Scientist: The target is a DUF4833 domain-containing protein from Flavobacterium, or possibly one domain of it: MAQKDCNAYRNGKFKLVDAASKTTYLIERKGKLQTESIVGTSDKLDFIVNWIDDCTYSLTPTPKTQEFLKSDLVVYTKIIGINAKELVLVTYIKDVPNSEIEMKVQIID

The starting antibody Fv, numbered sequentially along each chain, is: VH: QVQLVQSGGGLVKPGGSLRLSCAASGFTYYYDYMSWIRQAPGKGLEWVSDINVISGKTEYADFVKGRLTISRDNVKNSMYLHMNSLRVEDTAVYYCARGVLRPDVWGQGTLVTVSA VL: EIVMTQSPGTLSLSPGETATLSCRASQMVKSDFLAWYQQRRGQAPRLLIYGASNRYTDTPDRFRGSGSGTDFILTISRLEPEDFAVYYCQYDGYYPLTFGQGTKLEIK

Computed backbone of the complex, before any changes:
């Protein structure tokens, strides 16, 4: 059952590890900016954060990020679970059926 | 251990059809692309197509001309290349690849031979 | 469409030497989107360099990328036996995502 105090995580640092690719993503959300970076590279992707409700926010890529991704896709994220170590997230694209992906991110600050 | 597993190649006559498969393991990041890149015997690499694994948006090289269609199955975490109206010139090893910004994880390749 | 032209087609060198591989774009491109790949005989390609000059994970420091605009260079210092392979450049900033035709680096 998800903990409902999503406001504590409007800002923070998180880690996502993809074991298959051995890639670690660092995610920093501060104010209206979320920066995602790949450990061991110089890649940084900036997104504009807009909170829709207490537990749901959208990520809009900045113009530079759109150029790198070759995409202007806006991703919606809902926090559905919180514990001391992790957030459980569902990401989706608005009005696209079957676009939901569940992921867990480790809380690191 | 095995990140992209390819299957579905083989020998086919001109005008024939094949479906290539690429099964991914591991987590799907919401900006992931999967790609097809081919390499004719003794020749260089040629980009064929991309698909965004979440949105399903596709891009194709001009030489495809509607003969090849990329698709995905998110439940199986798999990508397919549906090949129709095949020509001798389509003979190649077909690689699937994956990445957020560039193809940095590659399958082993599968051979498609189009011969009379 | 941007055409990537690599030179030379074949480069014959000995271990310990330095290889210089050239990649030319048909028009001005941003360095951010220039990548280099290595393909050893019988293997799938692997990413070496991205953004013209950044080494990808586990790429040895003897591989150095440089260049901008239309002209890009991959330099491989102190060649090891495993470096004798085919090298491809790719522009990945705009569709179609064009590869160069490759440079084969072979033992003299």

However plausible, the structures and binding effects here are computed, not measured.

For the first step, does heavy-chain S55L + light-chain Y95K hold the target more firmly than the starting sequence?

Colleague: No, less firmly, by prediction. In CDR-H2, S55 rests against target L73, whereas leucine meets target I101 in a different pose. In CDR-L3, Y95 lies against target K70, while lysine finds no steady partner. Like charges may repel, but either replacement could be responsible. The start remains the parent sequence.

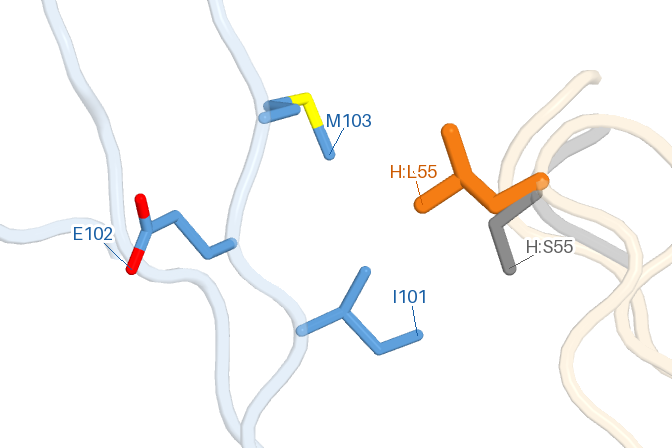
Heavy-chain S55L near target I101, E102 and M103, with the old binder overlaid on the new pose (old side chain gray, new orange, target blue). Here and below, any dashes link polar atoms that lie close in one sampled model; only those that persist from model to model count as bonds in the text.

Scientist: If we make light-chain D32L + Y50V, do we lose affinity?

Colleague: Yes, predicted affinity falls. Position 32, in CDR-L1, touches target F68 either way. Framework Y50 leans on target T41 and hydrogen-bonds to target S42, whereas valine only grazes target D43. Losing the tyrosine's reach and hydroxyl may outweigh new contacts elsewhere, though the pair isn't separated.

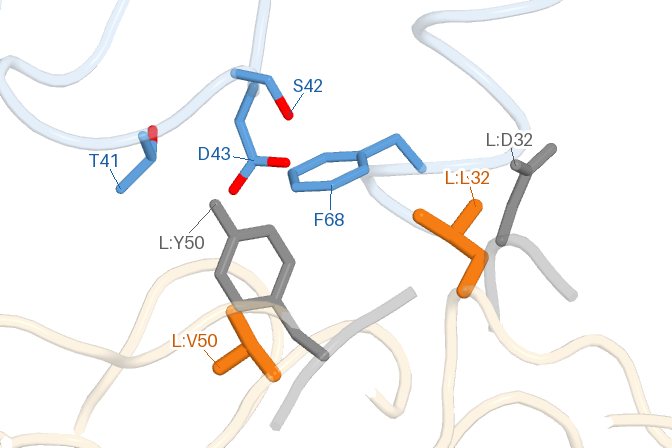
Light-chain Y50V and D32L with target T41, S42, D43 and F68.

Scientist: Does the heavy-chain L101Q variant bind more tightly than the parent sequence?

Colleague: No, predicted binding is far weaker. This CDR-H3 leucine sits against target D43 and F68, and with glutamine no reliable pose emerges. A polar amide is probably a poor substitute for leucine beside that aromatic ring.

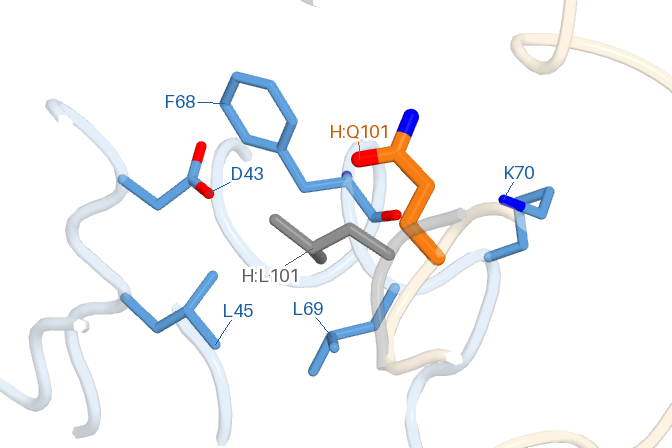
Heavy-chain L101Q overlaid on the parent's pose, near target D43, L45 and F68.

Scientist: I'm curious whether heavy-chain T28R + R98K gives a firmer hold.

Colleague: No, the modelled hold is about as firm. T28, in CDR-H1, contacts target I101, which arginine only brushes. R98, in CDR-H3, skims target D18, and lysine has no lasting contact. Neither contact seems decisive here, and the parent sequence stays.

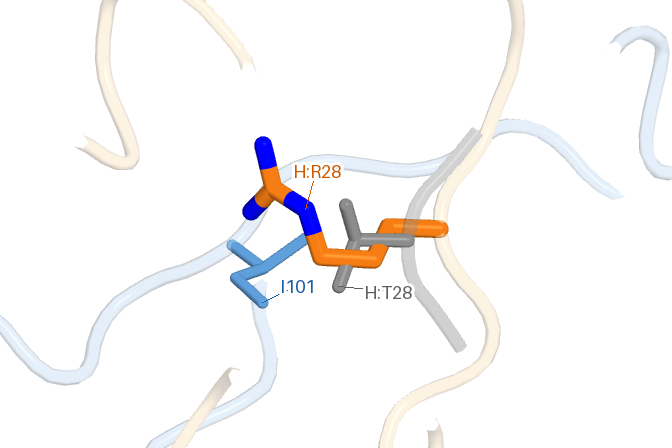
Heavy-chain T28R beside target I101.

Scientist: Does heavy-chain T28I + light-chain Y50K cost us affinity?

Colleague: Yes, predicted affinity falls sharply. The parent's contacts from heavy-chain T28 to target I101, and from light-chain Y50 to target T41 and S42, give way to an uncertain pose. I suspect the missing tyrosine, since position 28 accepts arginine in the previous step, but isoleucine could also contribute.

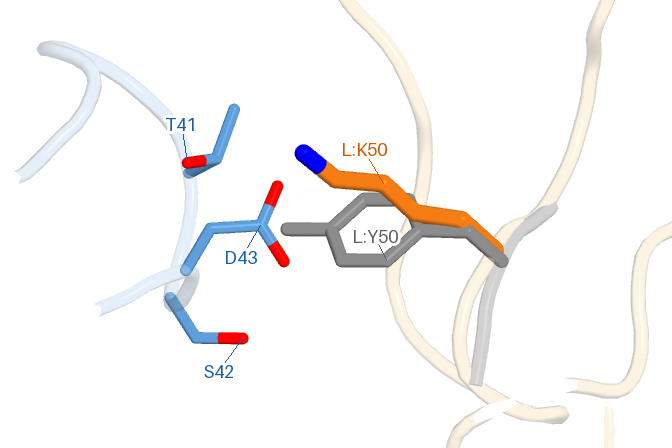
Light-chain Y50K overlaid on the parent's pose, near target T41, S42 and D43.

Scientist: Is binding tighter with heavy-chain Y29N + L101M?

Colleague: No, it is predicted to be much weaker, with no dependable pose. Y29, in CDR-H1, covers target L16 and Y25 and hydrogen-bonds to target E36, a span asparagine is probably too short for. Methionine keeps position 101 hydrophobic but changes the shape offered to target F68. Their effects can't be separated.

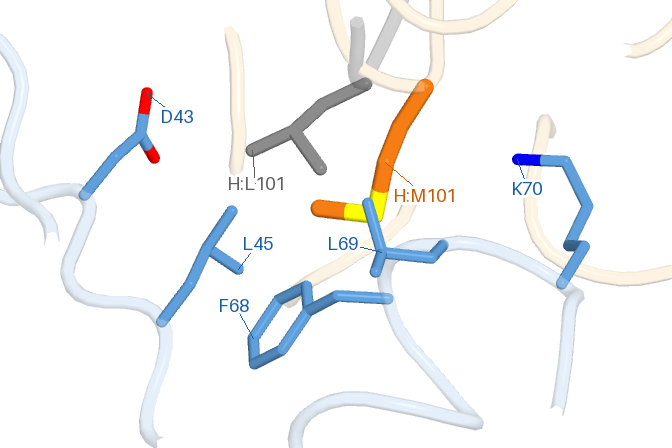
Heavy-chain L101M overlaid on the parent's pose, near target D43, L45 and F68.

Scientist: Would heavy-chain I54T leave the target more firmly bound?

Colleague: No, less firmly in the prediction. This CDR-H2 isoleucine spans target I93, S99 and I101, while threonine keeps only I93. A smaller, more polar side chain apparently covers this largely hydrophobic patch less well.

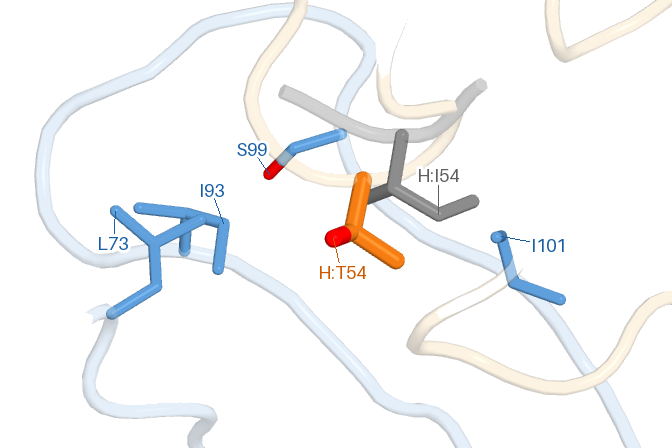
Heavy-chain I54T with target L73, I93, S99 and I101.

Scientist: If we make heavy-chain Y33R, does affinity drop?

Colleague: No, we gain predicted affinity, and this becomes the parent sequence. Y33, in CDR-H1, hydrogen-bonds to the backbone of target L69 and K70. Arginine gives that up and sits near the like charge of K70, so its own contacts don't explain the gain. Heavy-chain L101 now reaches target L45, which may help, although heavy-chain I54 loses target S99.

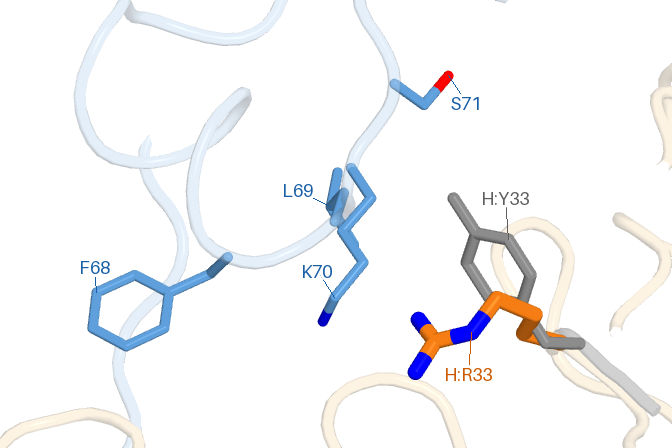
Heavy-chain Y33R beside target F68, L69, K70 and S71.

Scientist: Does light-chain L97H bind more tightly than this new parent sequence?

Colleague: No, computed binding is far weaker. Both leucine and histidine at this CDR-L3 position only graze target K70, yet the pose shifts. Direct contacts explain little; perhaps leucine supports the surrounding loops in a way the polar ring cannot.

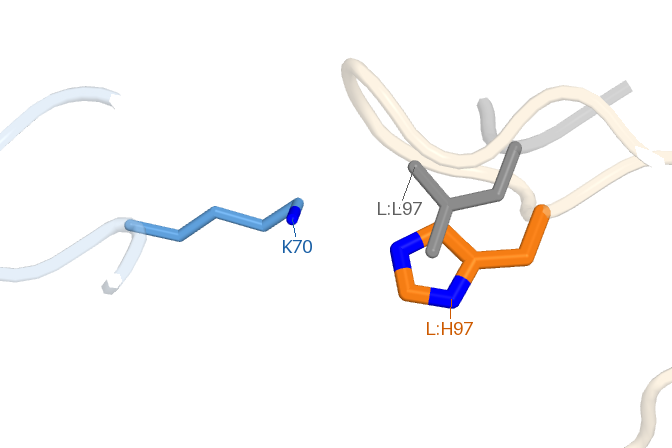
Light-chain L97H near target K70.

Scientist: I wonder whether heavy-chain F27L firms up the hold.

Colleague: No, it is predicted to be about as firm. In CDR-H1, phenylalanine touches target L16 and M103, and leucine touches target L16 and D18. Hydrophobic contact with L16 seems sufficient without a ring. The parent keeps F27.

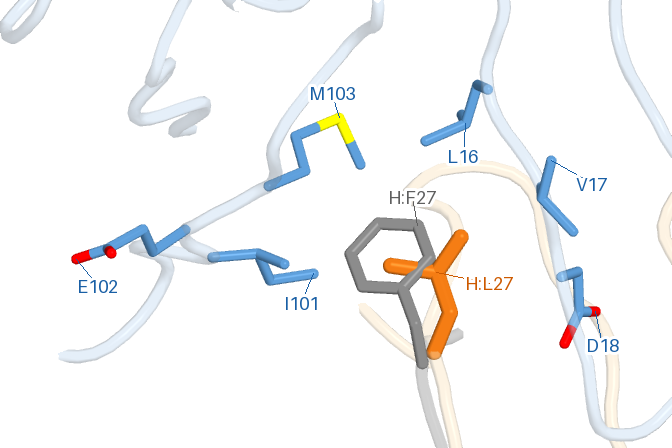
Heavy-chain F27L near target L16, D18 and M103.

Scientist: Do we lose affinity with heavy-chain R33Y + N52S?

Colleague: Yes, modelled affinity falls. The restored tyrosine removes the like charge near target K70 but makes no steady contact, and serine in CDR-H2 loses asparagine's faint touch on target L73. Heavy-chain L101 also lets go of target L45. That fits arginine helping indirectly, though N52S may share the cost.

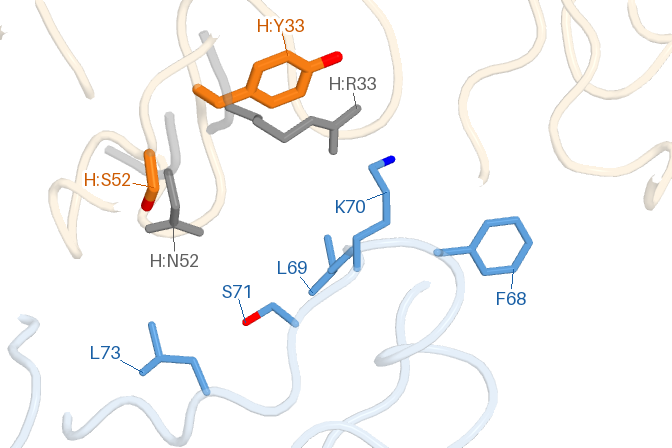
Heavy-chain R33Y and N52S near target L69, K70 and L73.

Scientist: Does the heavy-chain Y31I + L101R variant bind more tightly?

Colleague: No, predicted binding is weaker. Y31, in CDR-H1, contacts target F47, L69 and V75, while isoleucine keeps only L69. Arginine at 101 still lies against target F68 and hydrogen-bonds to the backbone of target E67 and F68, but it leaves target D43 and L45 and approaches the positive target K70. Light-chain D32 and F33 lose F68 too. Lost hydrophobic packing from either replacement may outweigh contacts gained elsewhere.

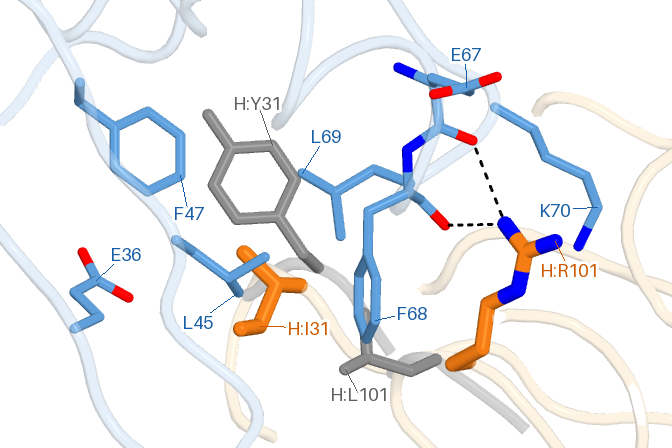
Heavy-chain L101R and Y31I near target L45, F47, F68, L69 and K70.

Scientist: Is the target held more firmly with light-chain Y94N?

Colleague: No, about as firmly, by prediction. This CDR-L3 tyrosine merely brushes target K70, and asparagine makes no steady contact, so there seems little to lose. The parent sequence is unchanged.

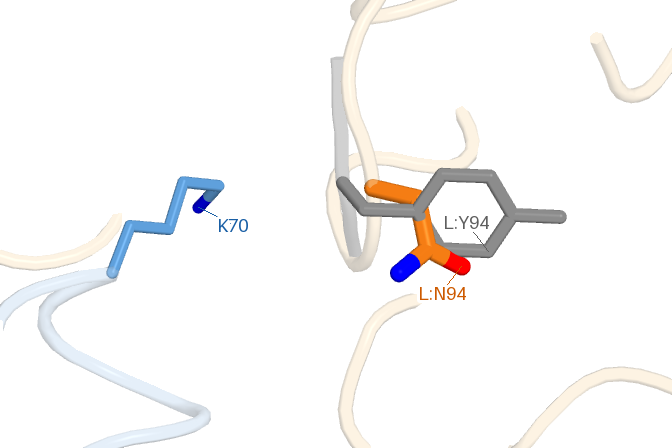
Light-chain Y94N near target K70.

Scientist: And does its neighbor, light-chain Y95G, cost affinity?

Colleague: Yes, predicted affinity falls. Glycine makes a backbone hydrogen bond to target K70 but has no side chain to lay against it, and heavy-chain L101 loses target L45. The ring's packing against the lysine appears more valuable than that bond, consistent with the earlier pair containing Y95K.

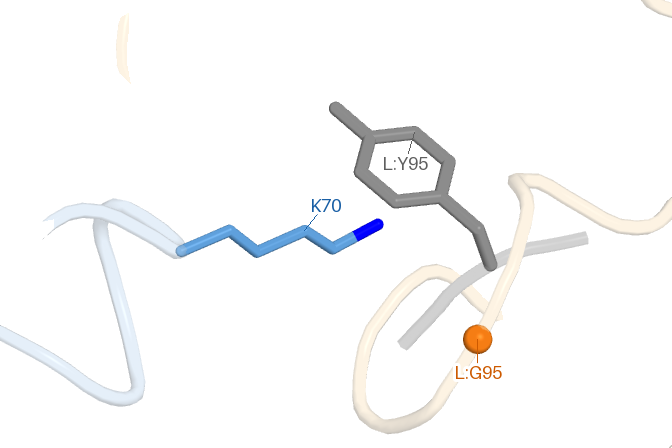
Light-chain Y95G beside target K70.

Scientist: Does heavy-chain S55T + light-chain Y50R bind more tightly than the parent sequence?

Colleague: No, the prediction is weaker binding. Threonine keeps serine's contact with target L73. Arginine trades the tyrosine's hold on target T41 and S42 for a salt bridge to target D43, and heavy-chain L101 again loses target L45. The bridge seems a poor exchange, though no step changes light-chain Y50 alone.

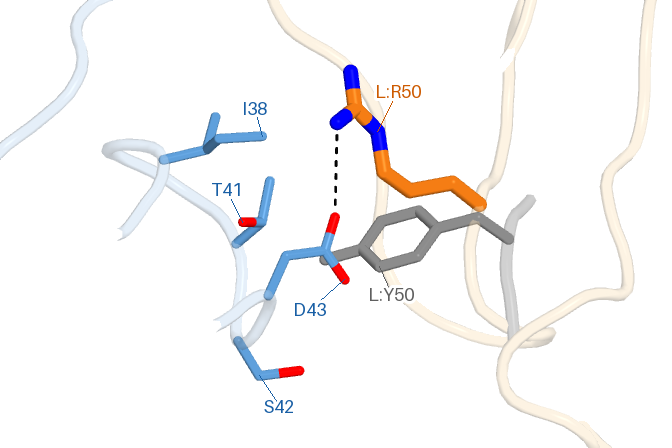
Light-chain Y50R with target T41, S42 and D43.

Scientist: I'm curious whether heavy-chain Y31L leaves the target more firmly bound.

Colleague: Yes, more firmly by prediction, and it becomes the parent sequence. Leucine keeps target F47 and L69 while giving up target V75. Meanwhile heavy-chain F27 gains target V17, heavy-chain Y30 gains target I101, and heavy-chain I54 gains target T91. The smaller side chain may let its neighbors settle closer. Isoleucine, in its earlier pairing, misses F47, so shape may matter as well as size.

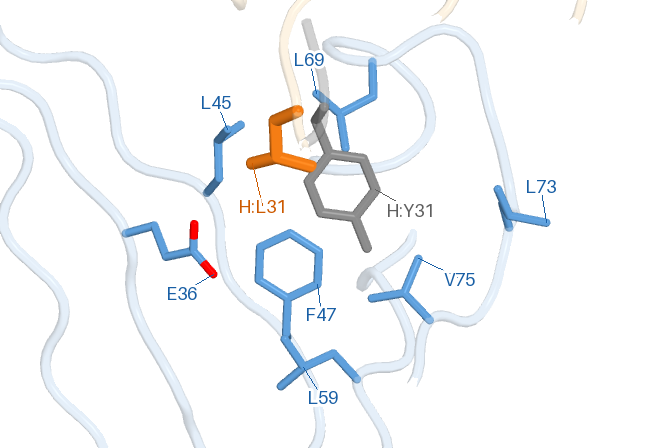
Heavy-chain Y31L among target F47, L69, L73 and V75.

Scientist: If we make heavy-chain D104T + light-chain D32E, do we lose affinity?

Colleague: No, predicted affinity rises, and both replacements are carried forward. Heavy-chain D104, in CDR-H3, skims target S21 and T23, whereas threonine has no steady partner. Light-chain E32 touches target F68 as aspartate does. Contacts lapse elsewhere, including heavy-chain L31 with target L69, so they don't explain the gain, and neither replacement can take the credit alone.

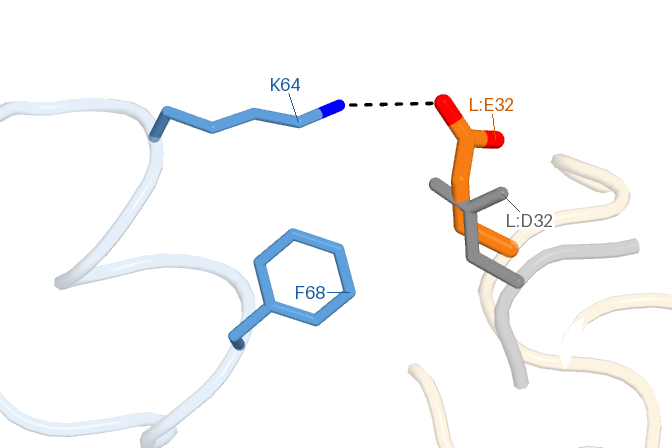
Light-chain D32E near target K64 and F68.

Scientist: Which design comes out best overall?

Colleague: That one, combining heavy-chain Y31L + Y33R + D104T with light-chain D32E. It has a confidently modelled interface and is predicted to bind far better than the start: VH: QVQLVQSGGGLVKPGGSLRLSCAASGFTYYLDRMSWIRQAPGKGLEWVSDINVISGKTEYADFVKGRLTISRDNVKNSMYLHMNSLRVEDTAVYYCARGVLRPTVWGQGTLVTVSA VL: EIVMTQSPGTLSLSPGETATLSCRASQMVKSEFLAWYQQRRGQAPRLLIYGASNRYTDTPDRFRGSGSGTDFILTISRLEPEDFAVYYCQYDGYYPLTFGQGTKLEIK

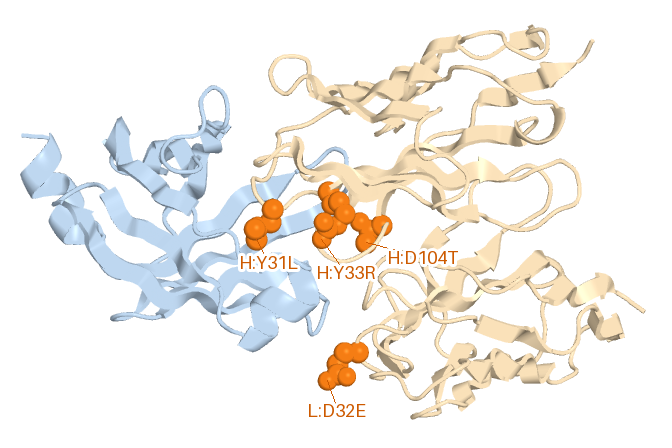
The final complex, with the target pale blue, the binder pale orange and side chains that differ from the start as orange spheres.

Scientist: So what does this target want from a binder?

Colleague: The predictions favor hydrophobic coverage of its strands, edged with polar contacts. Heavy-chain F27, which can be leucine, and Y29 cover target L16 and Y25. Heavy-chain Y29 and Y30 hydrogen-bond to target E36, with Y30 also covering target V75, T91, I101 and M103. Leucine is favored at heavy-chain 31, against target F47, and isoleucine at heavy-chain 54, against target I93 and I101.

Around the target's loops, they favor heavy-chain L101 against target L45 and F68, light-chain Y50 against target T41 and S42, and light-chain Y95 against target K70. Salt bridges join heavy-chain R98 and R102 to target D18 and D43 respectively, and light-chain K30 to target E67. Heavy-chain R33 and the pairing of heavy-chain T104 with light-chain E32 are favored for reasons that remain unclear.

The predictions argue against glutamine at heavy-chain 101, threonine at heavy-chain 54, glycine at light-chain 95 and histidine at light-chain 97. Less certainly, since the evidence comes from pairs, they discourage replacing heavy-chain Y29 or light-chain Y50, even when a new salt bridge is on offer.